Substitutions in a minibinder against a DUF4180 domain-containing protein

Target, a DUF4180 domain-containing protein: MEFEKIDCNNKTVAIVSSDNKVITDVDSALDLLMSANYEAGTKHIVVDKKLITEDFFILSSGLAGEVLQKYINYGGKIAIYGDFSHYTSKPLKDFIFESNKGKDVFFVATKEEAVQKLTEII

Starting binder: SPELSEEELAIAQRGAQIAILYMAILAGEEGVLSEEVQEEVIEAAEEHLGPIRDRLEELLRRSDNQFVRFALRQVNDVLAQ

Predicted structure:
Amino acid sequence: MEFEKIDCNNKTVAIVSSDNKVITDVDSALDLLMSANYEAGTKHIVVDKKLITEDFFILSSGLAGEVLQKYINYGGKIAIYGDFSHYTSKPLKDFIFESNKGKDVFFVATKEEAVQKLTEII
Amino acid sequence: SPELSEEELAIAQRGAQIAILYMAILAGEEGVLSEEVQEEVIEAAEEHLGPIRDRLEELLRRSDNQFVRFALRQVNDVLAQ
């Protein structure tokens, strides 16, 4: 697991790269957050949707809610990029909509958009 | 804007999860849930979602939180049934 550090608008984000999924449960999501903080000096993470278990996007699993709760408690932010157009679940669509209106969790199409969301001046 | 406590976020998570599972049961999309678990979800929704909705509305009056807004939307979808 490696991090690319990006500085923009006086904010730092960490782009994670890995051969394996980096979010598979709550513990791995916390390990990702702590690793980004130690290695890249930031708790603001950009991640490819492909590096996240599909259970995260099945909201009845409880995984997304629990991960978000832990990230907020530890001062983390996450932007997930990829293709979300194939999901038909109303709860997932609602979760994406509400998250994108906030400041802590984003679901966007591209890595560049993900960096932009976490480095916007509000 | 003050952060929500772990307990307050857990209430939102509980409400969202009950509501999501209940709507899945109504739509015939319960997946692998046993009939016993389905009955427990239905009972929890009937008993708890009203009080949870009231608490989520209170939380939103004090703090604008994206997860609480999401949870309230899920709970309201059930209670509108």

All structures and outcomes here are model predictions, so experiments might show different effects on binding.

1. How does E6->S + R69->T + F70->P compare with the starting binder, the initial reference? Result: It underperforms by a wide margin in silico. In the reference, binder F70 lies against target L59, P91, D94, F95 and E98, and binder R69 also touches target E98. The mutant has no reliable bound structure. Proline removes the aromatic ring and may distort helix 3, although its effect cannot be separated from those of the other substitutions.

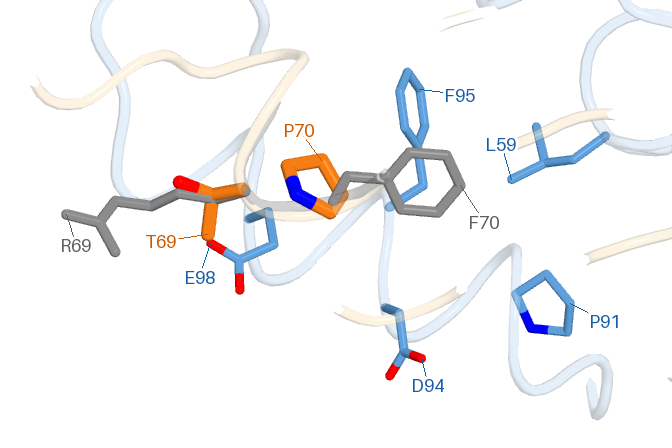
Binder F70->P + R69->T laid onto the reference pose near target L59, P91, F95 and E98, with old side chains gray, new ones orange and target residues blue. Here and below, any dashes link polar atoms that lie close in one sampled model; the description keeps to bonds found in a majority of the models.

2. What does F67->S + F70->V + D77->E do? Result: It is predicted to be very damaging. Binder F67 and F70 both contact target F95 in the reference, while binder D77 forms a salt bridge with target K90. The mutant cannot be placed with confidence, plausibly because serine and valine supply much less nonpolar surface than the rings they replace.

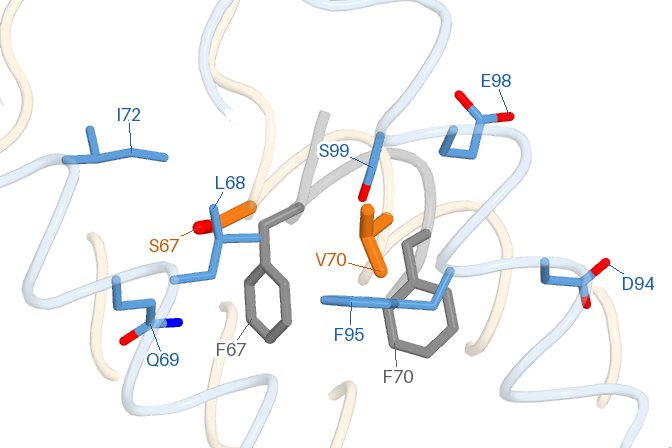
Binder F70->V + F67->S with target L68, I72, D94 and F95.

3. How does E8->D + S34->E + Q66->L fare? Result: It outperforms in silico and becomes the reference, with all three substitutions carried forward. Binder Q66 touches target S99, whereas L66 also reaches target F95, E98 and V105, a partly nonpolar patch that should suit leucine. Binder F67 gains contact with target Q69, although binder Q13 and Q17 lose their hydrogen bonds to the target backbone. Binder positions 8 and 34 make no lasting contact, so leucine is the likeliest contributor, though unproven.

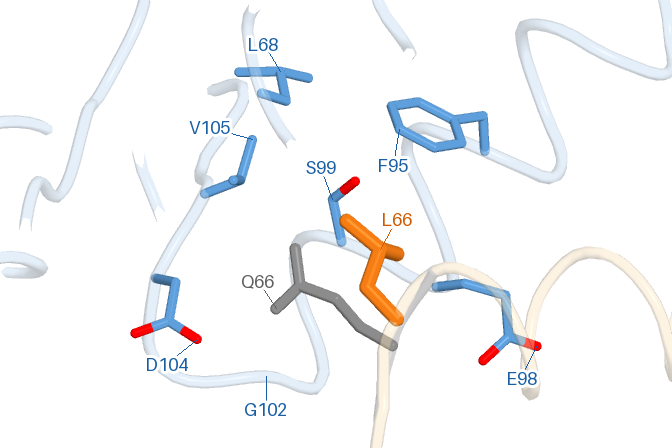
Binder Q66->L with target F95, E98, S99 and V105.

4. What follows from R69->N + R73->Y? Result: The mutant falls far below the reference in silico. Binder R69 forms a salt bridge with target E98 and hydrogen-bonds to its backbone, while binder R73 pairs with target D94 and E98 and rests on target F97. Asparagine keeps no lasting contact, and tyrosine only touches target D94. Leaving this acidic patch without positive partners probably explains the decline.

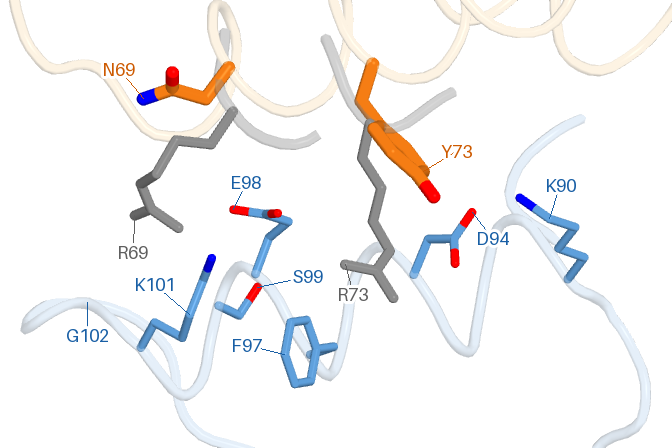
Binder R73->Y + R69->N with target D94, F97 and E98.

5. What is the effect of E3->Y + F70->I + D77->K? Result: Severe damage is predicted, and the binder's placement becomes uncertain. Branched isoleucine may fit poorly where the flat ring of binder F70 meets target P91 and F95. Lysine also reverses the charge that pairs binder D77 with target K90. Binder E3 has no lasting contact to lose.

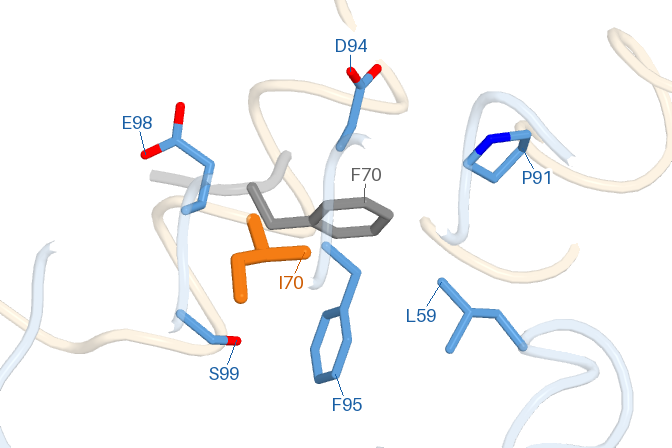
Binder F70->I with target L59, P91, D94 and F95.

6. Where does E3->S + L66->Y stand? Result: It is predicted to be tolerated, about level with the reference, which is kept. Binder Y66 retains leucine's partners and adds target I72, and binder Q13 and Q17 regain hydrogen bonds to the target backbone. However, binder F67 leaves target L68 and Q69, and binder R73 loses its salt bridge to target D94. These changes may cancel out. Binder S3 only grazes the target.

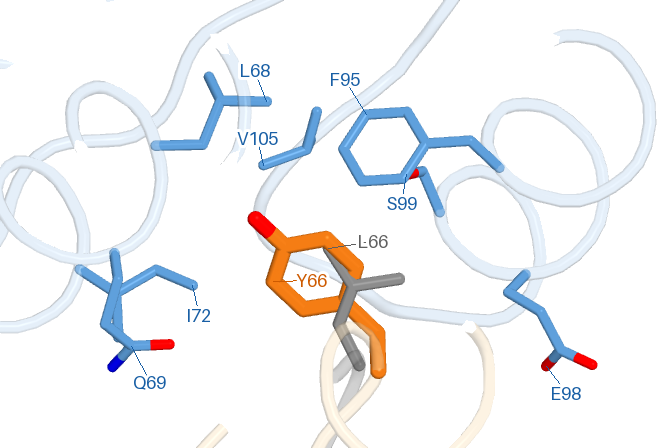
Binder L66->Y with target I72, F95, S99 and V105.

7. What happens with L21->R + E47->K? Result: The pair is predicted to be advantageous, and both substitutions enter the reference. Neither binder position holds a lasting contact with the target before or after. The binder's net charge shifts in the positive direction, but the contacts do not explain the gain.

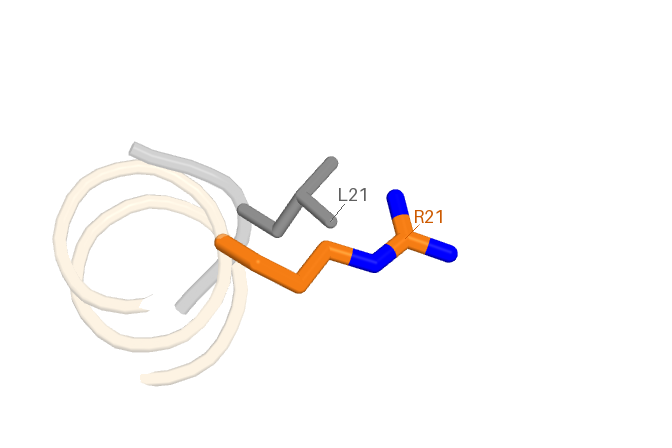
Binder L21->R, with no target residue near enough to draw.

8. How does Q38->E + L66->F compare? Result: It underperforms in silico. Binder position 66 gains target I72 but gives up target E98. Nearby, binder F67 loses target L68, and binder R73 loses its salt bridge to target D94. The ring may unsettle its neighbours, yet the tolerated tyrosine mutant shows similar losses, so bulk alone is an incomplete explanation. Binder position 38 stays out of steady contact.

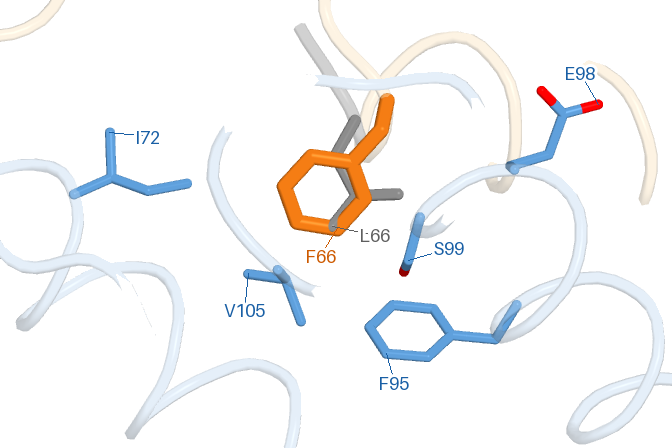
Binder L66->F with target I72, F95, S99 and V105.

9. What does L9->K + L66->Q + F67->W do? Result: It is predicted to be highly damaging. Binder position 9 loses target Q69, and binder Q66 touches only target E98. The binder shifts, with its W67 against target I72, F95, S99 and V105, largely leucine's former patch. Binder F70 loses target P91, and binder R73 no longer pairs with target D94. The larger tryptophan may push helix 3 out of position.

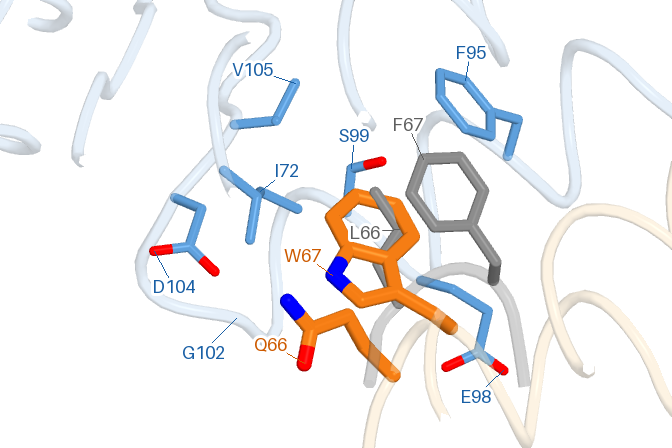
Binder F67->W + L66->Q with target I72, F95, E98 and V105.

10. How does L4->P + L66->Q fare? Result: It roughly matches the reference in silico and is not carried forward. In a shifted pose, binder Q66 leaves target F95 and V105 but touches target G102 and hydrogen-bonds to target D104. Binder E6 gains a hydrogen bond to target N73, while binder P4 makes no lasting contact. Polar contacts seem to offset lost packing, so leucine is not indispensable here.

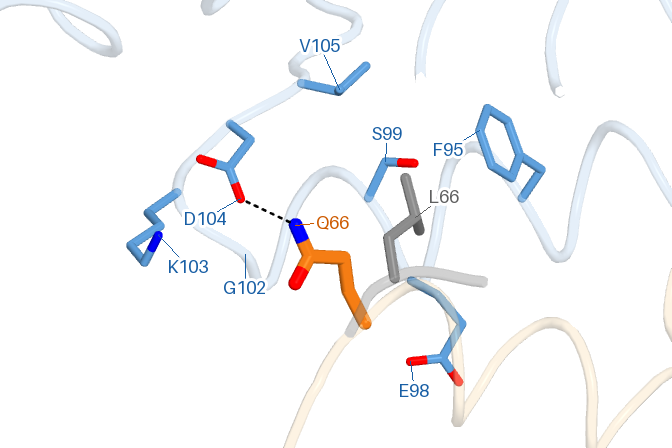
Binder L66->Q with target E98, S99, G102 and D104.

11. What comes of Q13->K + F70->D + R73->M? Result: The mutant underperforms severely in silico, with no dependable bound arrangement. Aspartate would put a negative charge on a largely nonpolar site beside target D94, and methionine cannot reproduce the salt bridges of binder R73 to target D94 and E98. Either could be costly. Binder Q13 has no steady partner in this reference.

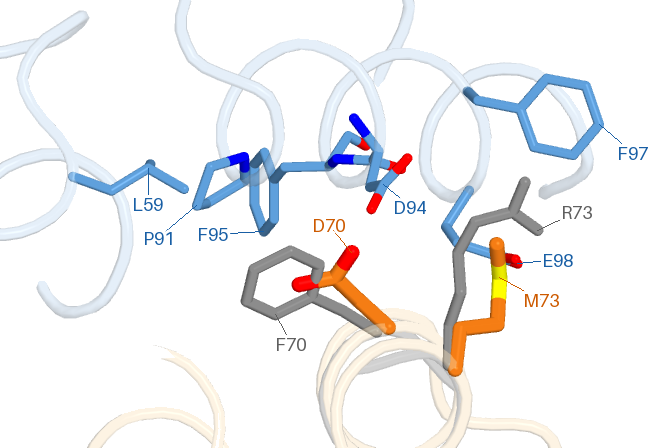
Binder F70->D + R73->M laid onto the reference pose near target P91, D94, F95 and E98.

12. What is the effect of E3->R + I20->L + F70->L? Result: The combination is predicted to be very damaging. Binder I20 and F70 both rest on target P91 in the reference, while binder E3 only brushes target N73. The mutant's pose is unresolved. Leucine preserves nonpolar character, which suggests that shape also matters around target P91.

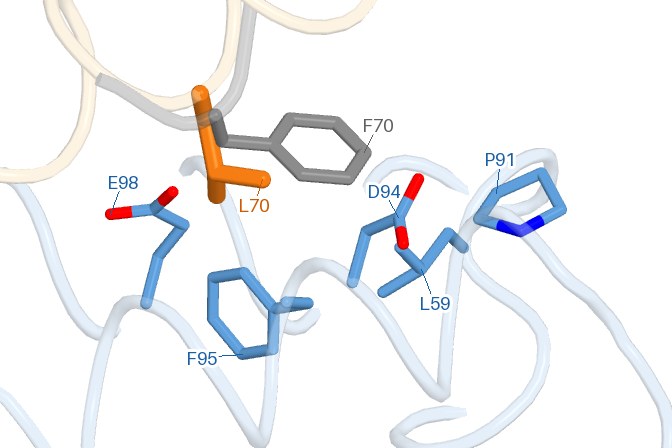
Binder F70->L with target L59, P91, D94 and F95.

13. Where does R14->K + P51->S + A71->G stand? Result: It outperforms in silico, and all three substitutions join the reference. None of these binder positions contacts the target steadily, before or after. Elsewhere, binder Q13 now lies against target G65 and hydrogen-bonds to its backbone and to target Q69, while binder F67 loses target G65 and binder R73 loses its packing against target E98. An indirect adjustment may be responsible, but no single substitution can be credited.

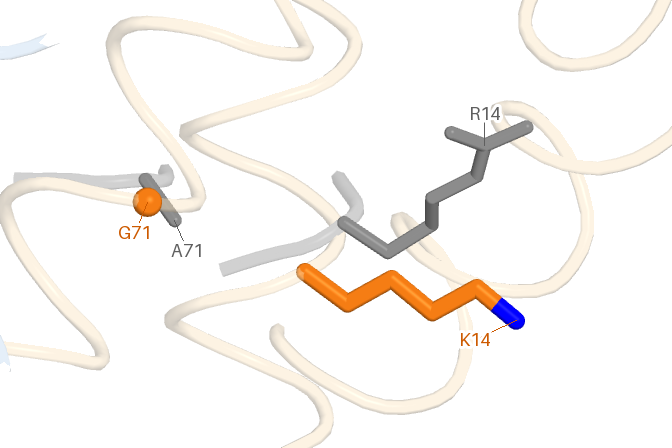
Binder R14->K + A71->G, with no target residue near enough to draw.

14. What happens with P2->T + E6->I + R69->E? Result: Heavy damage is predicted. Binder R69 has a salt bridge and a hydrogen bond with target E98, whereas glutamate sets a negative charge beside that acid. Turning attraction into repulsion is the probable cause, since binder positions 2 and 6 lose only glancing contact with target N73.

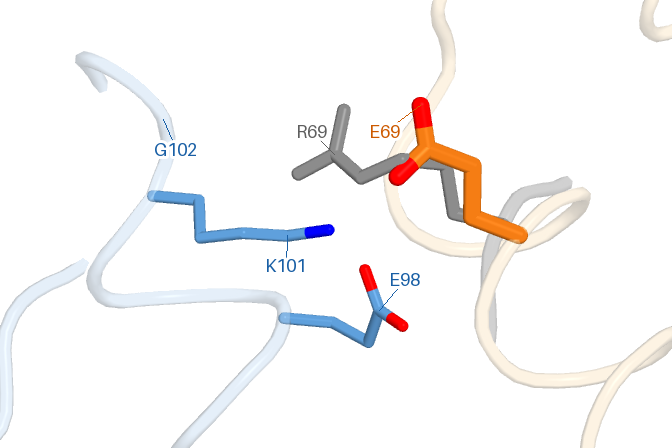
Binder R69->E with target E98, K101 and G102.

15. How does Q13->H + R69->A + F70->M compare? Result: It greatly underperforms in silico, and its contacts cannot be assigned reliably. Histidine may not reproduce the hydrogen bonds of binder Q13 to target G65 and Q69, and alanine cannot pair with target E98. Flexible methionine also lacks the flat face that binder F70 presents to the target.

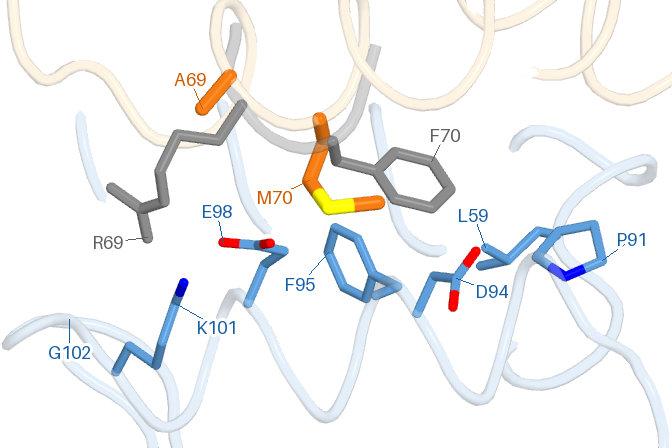
Binder F70->M + R69->A with target L59, P91, F95 and E98.

16. What follows from Q17->R + I42->V + L66->F? Result: The mutant is predicted to be strongly damaging. Binder Q17 hydrogen-bonds to the backbone of target L59 and touches target S60, but arginine holds neither contact. Binder L9 also loses target Q69, and binder Q13 loses target G65. Binder F66 trades target V105 for L68, while binder position 42 has no steady partner. A loosened helix 1 may explain why the decline exceeds that of mutant 8, which also carries L66->F.

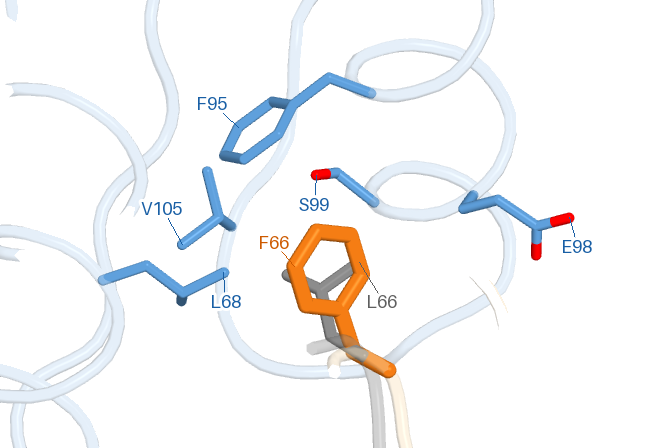
Binder L66->F with target L68, F95, E98 and S99.

17. What does A10->M + I20->V do? Result: It underperforms the reference in silico. Binder V20 keeps target S60 and P91 and adds target L59, while binder M10 just grazes target Q69. However, binder Q13 and Q17 lose their hydrogen bonds to target G65, Q69 and L59, which may outweigh the added packing.

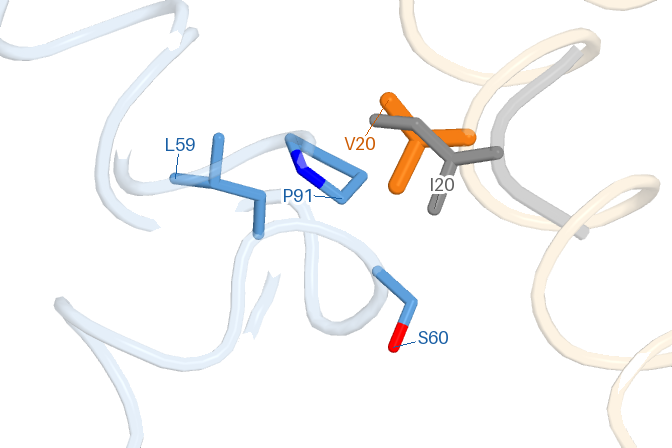
Binder I20->V with target L59, S60 and P91.

18. How does A45->E + F70->I + R73->K fare? Result: It is predicted to be very damaging, and no trustworthy pose emerges. Isoleucine again removes the ring that meets target L59, P91 and F95. Lysine keeps the charge of binder R73 but may not span target D94 and E98 as arginine does. Binder A45 has no lasting contact in the reference.

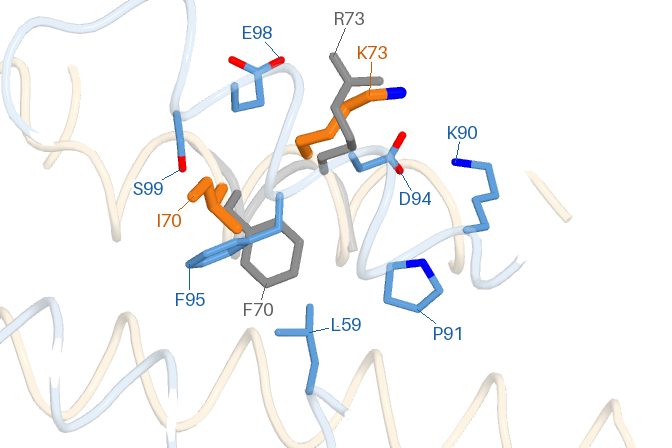
Binder F70->I + R73->K with target P91, D94, F95 and E98.

The best design overall is mutant 13, which far outperforms the starting binder in silico. It carries E8->D + R14->K + L21->R + S34->E + E47->K + P51->S + Q66->L + A71->G, and its interface is predicted with confidence.

Final binder: SPELSEEDLAIAQKGAQIAIRYMAILAGEEGVLEEEVQEEVIEAAEKHLGSIRDRLEELLRRSDNLFVRFGLRQVNDVLAQ

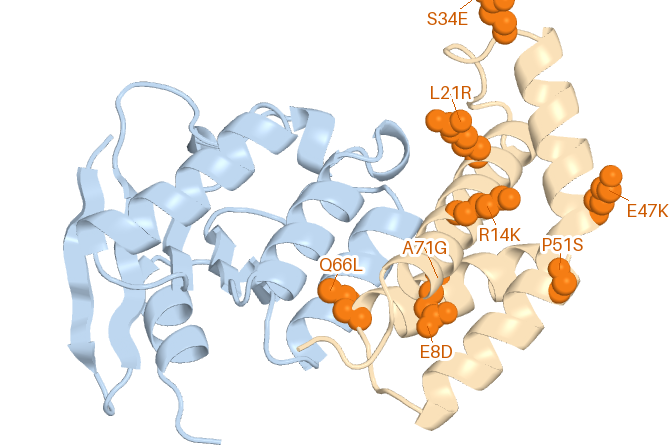
The final complex, with the target pale blue, the binder pale orange and side chains that differ from the start as orange spheres.

The predictions favor a binder whose helix 3 combines nonpolar packing with positive charge. Phenylalanine at binder position 70 covers target L59, P91, D94 and F95. Every mutant replacing it loses a reliable pose, even with a nonpolar replacement, although each also carries other substitutions. Binder F67 covers target L68, Q69, I72 and F95, and mutants with serine or tryptophan there fare poorly. Arginines at binder positions 69 and 73 complement the acidic patch of target D94 and E98, while binder D77 pairs with target K90. Binder position 66 is more permissive: leucine suits target F95 and V105, and tyrosine and glutamine each appear in a tolerated mutant, though both phenylalanine mutants underperform.

On helix 1, the predictions favor glutamines at binder positions 13 and 17 for hydrogen bonds to the target backbone, flanked by nonpolar binder L9 and I20. Substitutions outside the interface can also help, for reasons the contacts leave unclear. The changes to avoid are removing the central aromatic rings, neutralizing or reversing the charge of the interface arginines, and adding packing at the cost of the hydrogen bonds from helix 1.